# Tuning a minibinder against an Aeromonas chalcone isomerase domain protein

The target is a chalcone isomerase domain-containing protein from Aeromonas: MKPLALAITAATMALASTASAAPASGFTTLSWGDSPKRVAALNTGYKMQYKFSDNLTYQGSPKSDLFMKLRTAAPYRYVFFKNGLYSVHMDLALFDSRQAHSQLNALLKYNTLKDEMVKQFGKPTSVVEHYTEGKPFFACIYDENCGMMGSSFTTATSNVTLFIAGSENGAEGALSVHVEELRDQ

The starting binder is a 70-residue miniprotein: MKLDFDKMSKEELKDFLKRYLIFFPKGNEELYEKLEADDEDDDLDEVIEKALKRNRSYFVHYYKFYVEPQ

The site lies mostly on the target's strands. The binder's fourth helix sets Y58, H61 and F65 against a surface that includes target M148, T161 and F163, while binder R56 reaches target Y142 and E144 at the edge. The binder's first two helices meet a neighbouring patch around target Y50, F52 and V79.

Every structure and outcome here is computed by a prediction model, not measured.

## R56N and Y58H

Binder R56 forms a salt bridge with target E144, and binder Y58 hydrogen-bonds to target D91 while resting on H89, F163 and A165. Do R56N and Y58H cost us any binding?

Yes, binding is predicted to fall, and no reliable pose emerges. Asparagine cannot make the salt bridge and histidine has less reach than tyrosine, so either could be responsible. We keep the starting design.

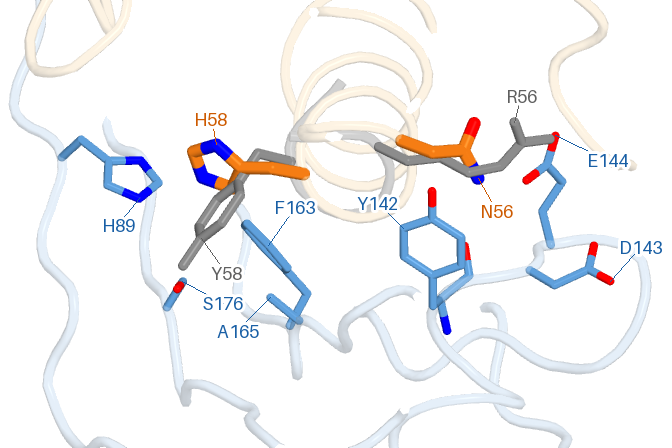
R56N and Y58H laid onto the earlier pose near target H89, E144 and F163, with old side chains gray, new ones orange and target residues blue. These views use one predicted model apiece and draw its polar contacts as dashes; the description keeps to bonds found in a majority of the models.

## S57L and Y62W

Binder S57 hydrogen-bonds to the backbone of target G166, and binder Y62 to target E180. Is the S57L, Y62W variant a weaker or stronger partner?

Much weaker, the prediction says, with no convincing placement on the target. Both replacements trade a hydroxyl for bulk, which may break those bonds and crowd the helix. Neither is kept.

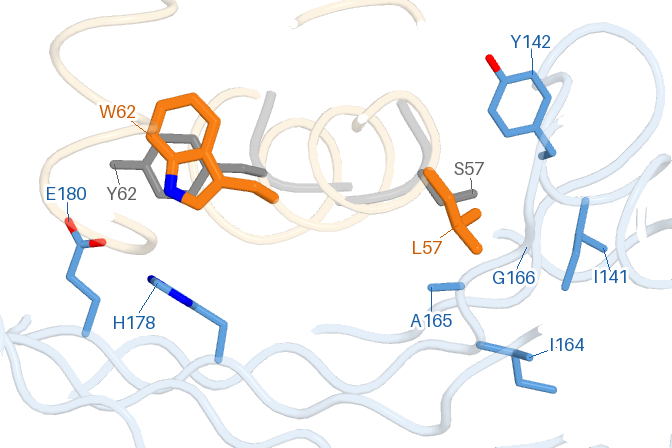
S57L and Y62W laid onto the earlier pose near target A165, G166, H178 and E180.

## F23Y and F24D

Binder F23 lies against target V79, Y86, S87 and H178, and binder F24 against target H89. Is binding worse or better with F23Y and F24D?

Worse, as modelled, and the pose is uncertain. Tyrosine may be too large here, or aspartate may be a poor substitute for the ring beside H89. The starting design stands.

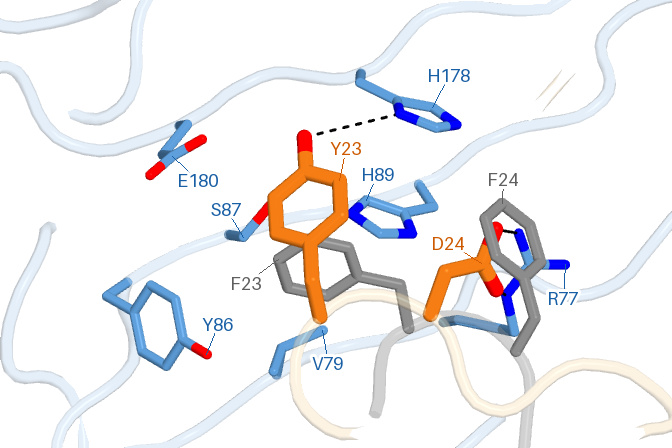
F23Y and F24D with target V79, Y86, H89 and H178.

## R19G and Y32D

Binder R19, in the first helix, has no consistent target contact, while binder Y32 rests on target Y50. Is the binder improved by R19G and Y32D?

It appears not: predicted binding worsens and no dependable pose is found. Glycine tends to loosen helices, and aspartate removes an aromatic contact, so both are suspects. We drop the pair.

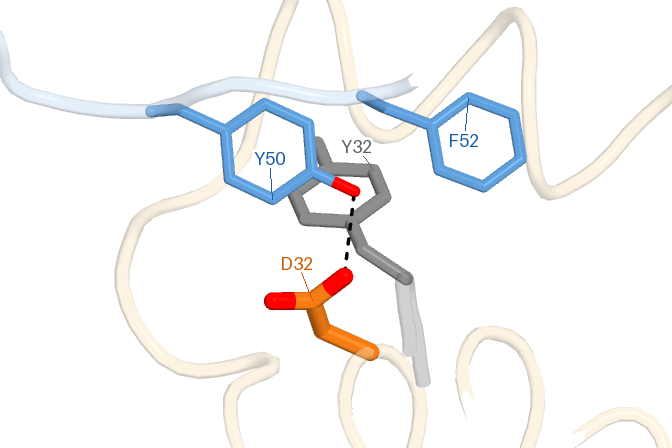
Y32D beside target Y50 and F52.

## Y32W and K53N

Binder Y32 again starts against target Y50. Binder K53 makes a salt bridge with target E168 and a backbone hydrogen bond to target Y142. Can you tell me whether Y32W and K53N improve affinity?

No, predicted affinity drops, and the binder has no settled position. The larger ring may fit poorly, or the lost charge may matter. We stay with the starting design.

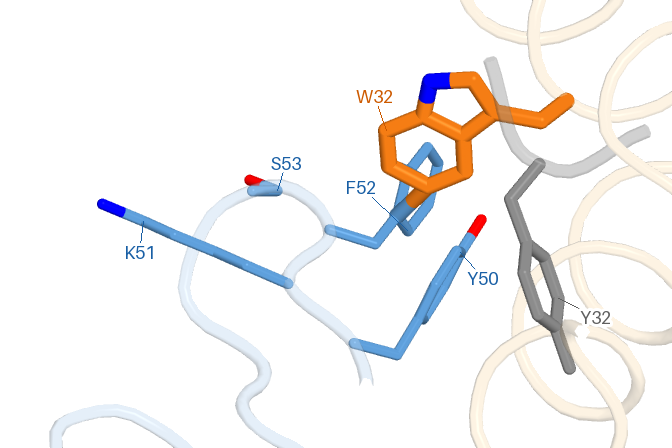
Y32W beside target Y50, K51 and F52.

## F23S and P69R

Besides its ring contacts, binder F23 has a backbone hydrogen bond to target R77. Binder P69, in the tail, makes no regular contact. True or false: the F23S, P69R variant binds less tightly than the best design so far?

False; it is predicted to bind far more tightly, and both replacements are carried forward. S23 keeps the bond to R77, and R69 hydrogen-bonds to target N159 and T161. Binder Y32 and E33 gain hydrogen bonds to target N55 and Y50 respectively, while binder K18 and I22 leave target F52. A smaller residue at 23 may let the binder reseat as arginine attaches the tail, but the credit cannot be divided.

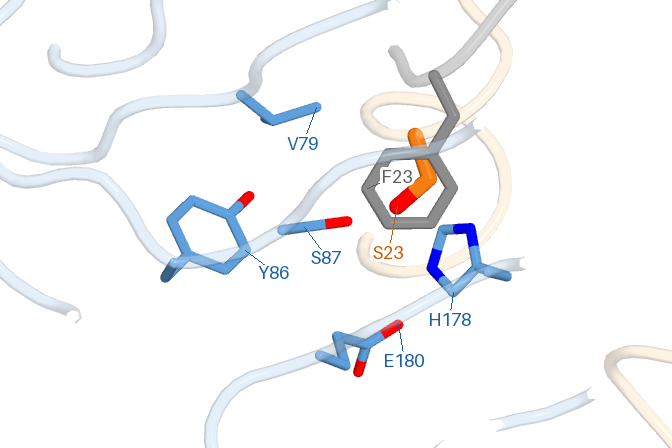
F23S with target V79, Y86, S87 and H178.

## L21F and R54K

Binder L21 and R54 sit in the first and third helices, and neither holds a target contact. Do L21F and R54K cost us any binding?

Yes, a great deal in the prediction, which offers no trustworthy pose. The contacts don't explain this, though phenylalanine might disturb the binder's own packing. The F23S, P69R design remains the best so far.

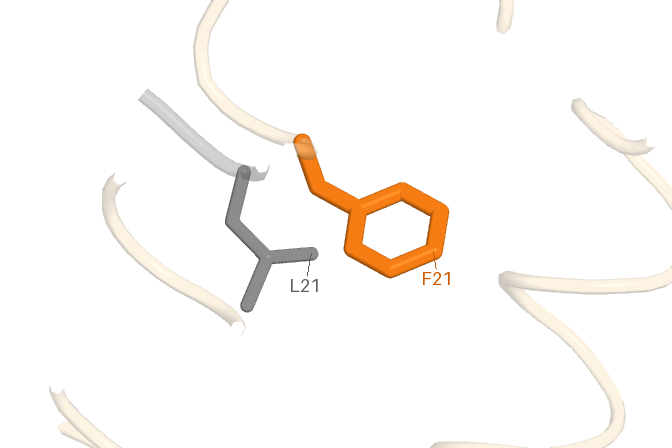
L21F, with no target residue close enough to be drawn.

## Y32F and R69P

Binder Y32 now lies on target Y50 and F52 and hydrogen-bonds to N55, while binder R69 bonds to target N159 and T161. Is the Y32F, R69P variant a weaker or stronger partner?

Far weaker, by computation, and without a clear pose. Phenylalanine lacks the hydroxyl and proline lacks arginine's hydrogen-bond donors, so two polar attachments probably go at once. Y32 and R69 stay.

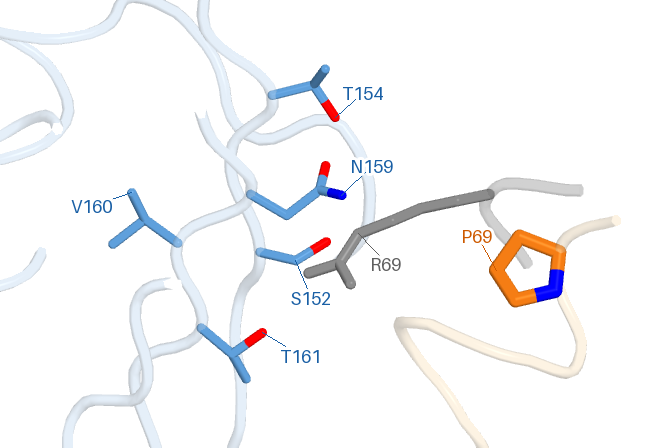
R69P near target T154, N159 and T161.

## M1V and L3N

At the binder's N-terminus, M1 rests on target M148 and L3 only grazes target E144. Is binding worse or better with M1V and L3N?

Predicted binding is much worse, and the pose is unresolved. Valine may not reach M148, and asparagine may remove hydrophobic support within the binder, but such light contacts hardly explain so large a loss. Both are discarded.

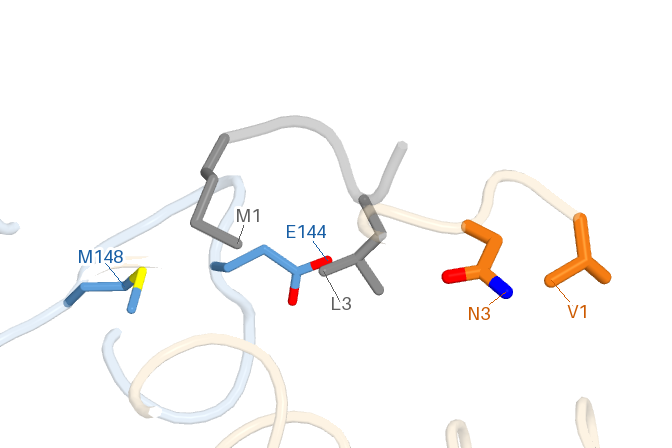
M1V and L3N laid onto the earlier pose beside target E144 and M148.

## R19Y and E68D

Binder R19 sits near the like charge of target R183, and binder E68 hydrogen-bonds to target S126. Is the binder improved by R19Y and E68D?

It appears not; modelled binding falls sharply, with no credible pose. Any relief from charge repulsion is evidently not enough. Tyrosine may fit badly or the shorter acid may unsettle the tail, and we keep neither.

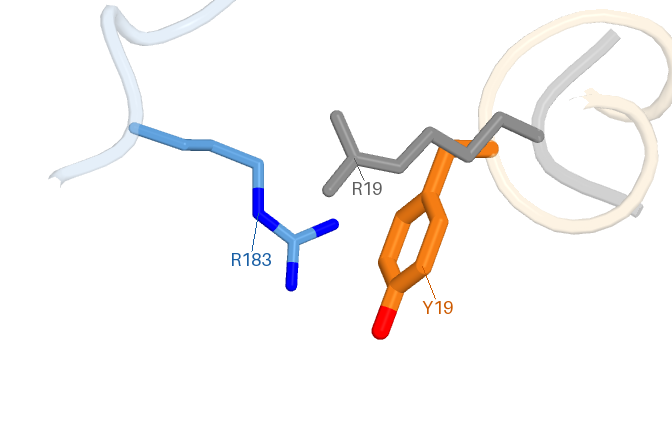
R19Y laid onto the earlier pose near target R183.

## L52V and R56E

Binder L52 just brushes target Y142, while binder R56 lies against it and pairs with target E144. Could you tell me whether L52V and R56E improve affinity?

No, computed affinity drops steeply, and the binder cannot be placed with confidence. Glutamate would turn a salt bridge into a repulsion, the likelier cause, although valine is also a poorer helix former. The pair is set aside.

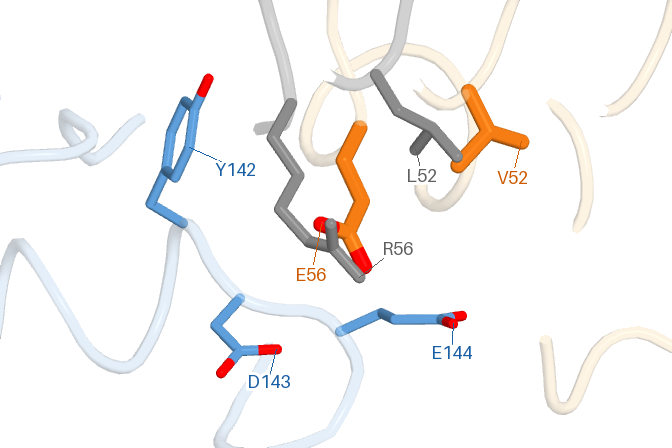
L52V and R56E near target Y142, D143 and E144.

## E33S and E68L

Binder E33 hydrogen-bonds to target Y50 and also touches F52. Binder E68 still bonds to target S126. True or false: the E33S, E68L variant binds less tightly than the best design so far?

True, it is predicted to bind less tightly. S33 only skims the two rings, and L68 scarcely meets S126. Serine is probably too short to do glutamate's job, though leucine may contribute. Neither goes forward.

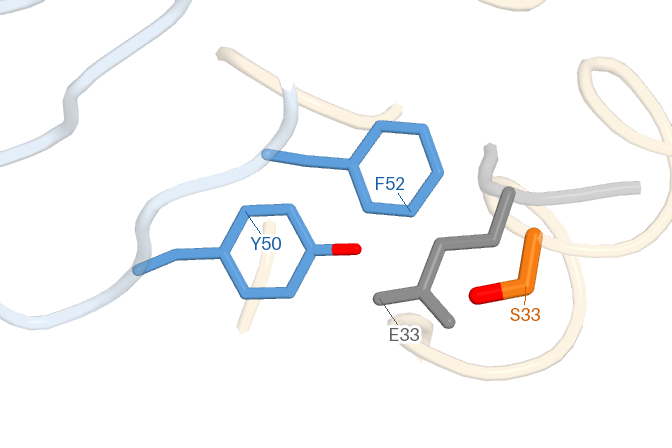
E33S beside target Y50 and F52.

## D15E and E68R

Binder D15, in the first helix, has no lasting target contact, and binder E68 has its bond to target S126. Do D15E and E68R cost us any binding?

No, the design gains predicted binding, and both replacements are carried forward. Neither new side chain holds a target contact, so the S126 bond looks dispensable. Elsewhere, binder S23 gains a hydrogen bond to target S87 and binder I22 a backbone bond to target R77, while binder R69 loses its bond to target N159. The benefit seems indirect, perhaps from glutamate's greater helix preference or the tail's altered charge.

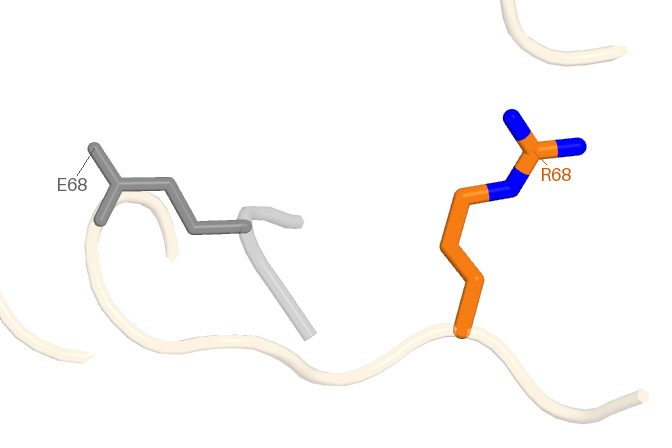
E68R, with the old binder laid onto the new pose and no target residue close enough to be drawn.

## L21F and K64Y

Binder L21 still has no stable target contact, while binder K64 lies across target V128 and M148. Is the L21F, K64Y variant a weaker or stronger partner?

Much weaker, the model suggests, and no firm pose appears. L21F has now featured in two large losses, which casts suspicion on it, but a rigid tyrosine may also fit worse than lysine's flexible chain. Both are left behind.

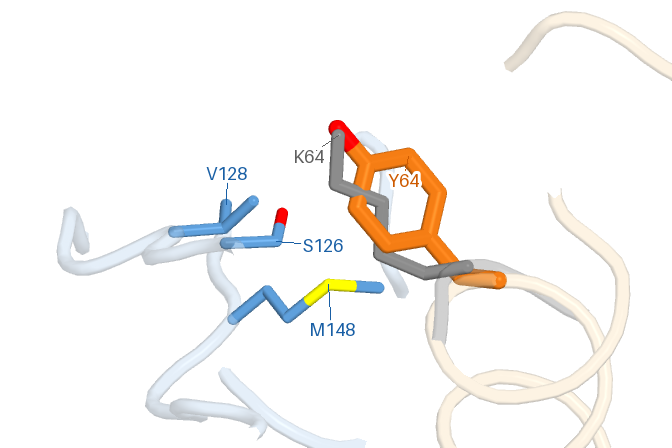
K64Y near target S126, V128 and M148.

## M1A and E29N

Binder M1 now touches target E144 and M148, and binder E29 rests on target Y50. Is binding worse or better with M1A and E29N?

Worse, according to the prediction. N29 still meets Y50, but A1 loses M148 and only grazes E144. As with valine earlier, a shorter first residue may lack the reach, although the charge lost at 29 could also matter. The best design so far is unchanged.

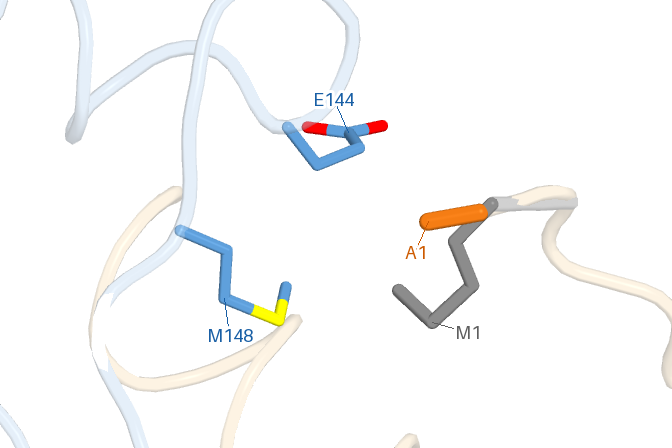
M1A beside target E144 and M148.

## R56Q and F65T

Binder R56 retains its salt bridge with target E144. Binder F65 covers target S126, G150, S151, S152 and T161. Is the binder improved by R56Q and F65T?

It appears not; predicted binding is far worse and the pose shifts. Q56 hydrogen-bonds to the target backbone at I141, D143, E144 and G147, but the salt bridge is gone, and T65 touches only target N159. The new bonds apparently cannot make up for the missing charge and ring. Neither replacement is kept.

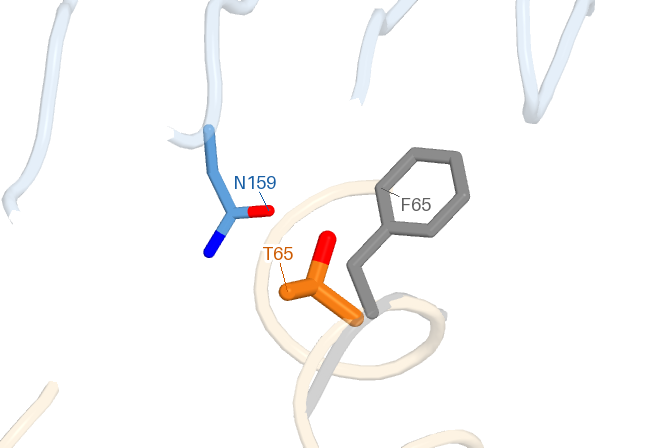
F65T near target N159, with the old binder laid onto the new pose.

## What this target wants from a binder

The best design overall carries D15E, F23S, E68R and P69R, and is predicted to bind far better than the start, with a confidently modelled interface: MKLDFDKMSKEELKEFLKRYLISFPKGNEELYEKLEADDEDDDLDEVIEKALKRNRSYFVHYYKFYVRRQ

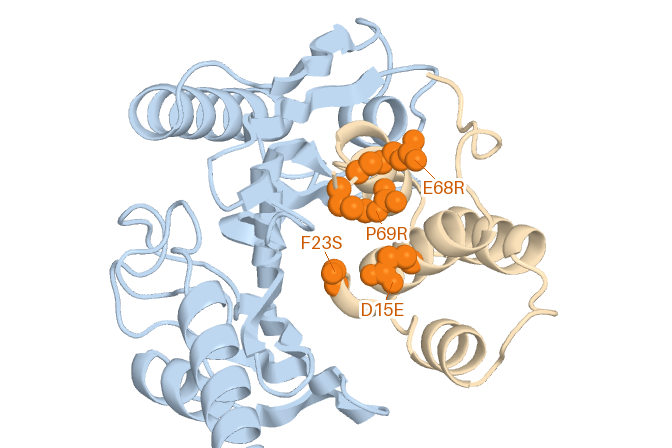
The final complex, with the target pale blue, the binder pale orange and the side chains that differ from the start as orange spheres.

Replacements always came in pairs, so lessons about single positions are inferences. On the binder's fourth helix, the predictions favor a positive R56 for target E144, a small polar S57 beside target G166, and tyrosines at 58 and 62 for target D91 and E180. They also favor a broad ring at 65, where the target's small G150 and S152 leave room, and a flexible K64 over target V128 and M148.

At the target's Y50, F52 and N55 patch, they favor binder Y32 and E33, which combine packing with hydrogen bonds. Nearby, a small S23 suits target S87, F24 meets target H89, and R19 ends up in a salt bridge with target E180. A long M1 and arginines at 68 and 69 complete the preferred design, though the role of the tail is less clear.

The predictions argue against neutralizing or reversing the charge at binder position 56, replacing Y32, shortening M1 or E33, shrinking F65, and adding bulk at 21, 57 or 62. Even positions with no steady target contact deserve care, since changes there accompanied both gains and large losses.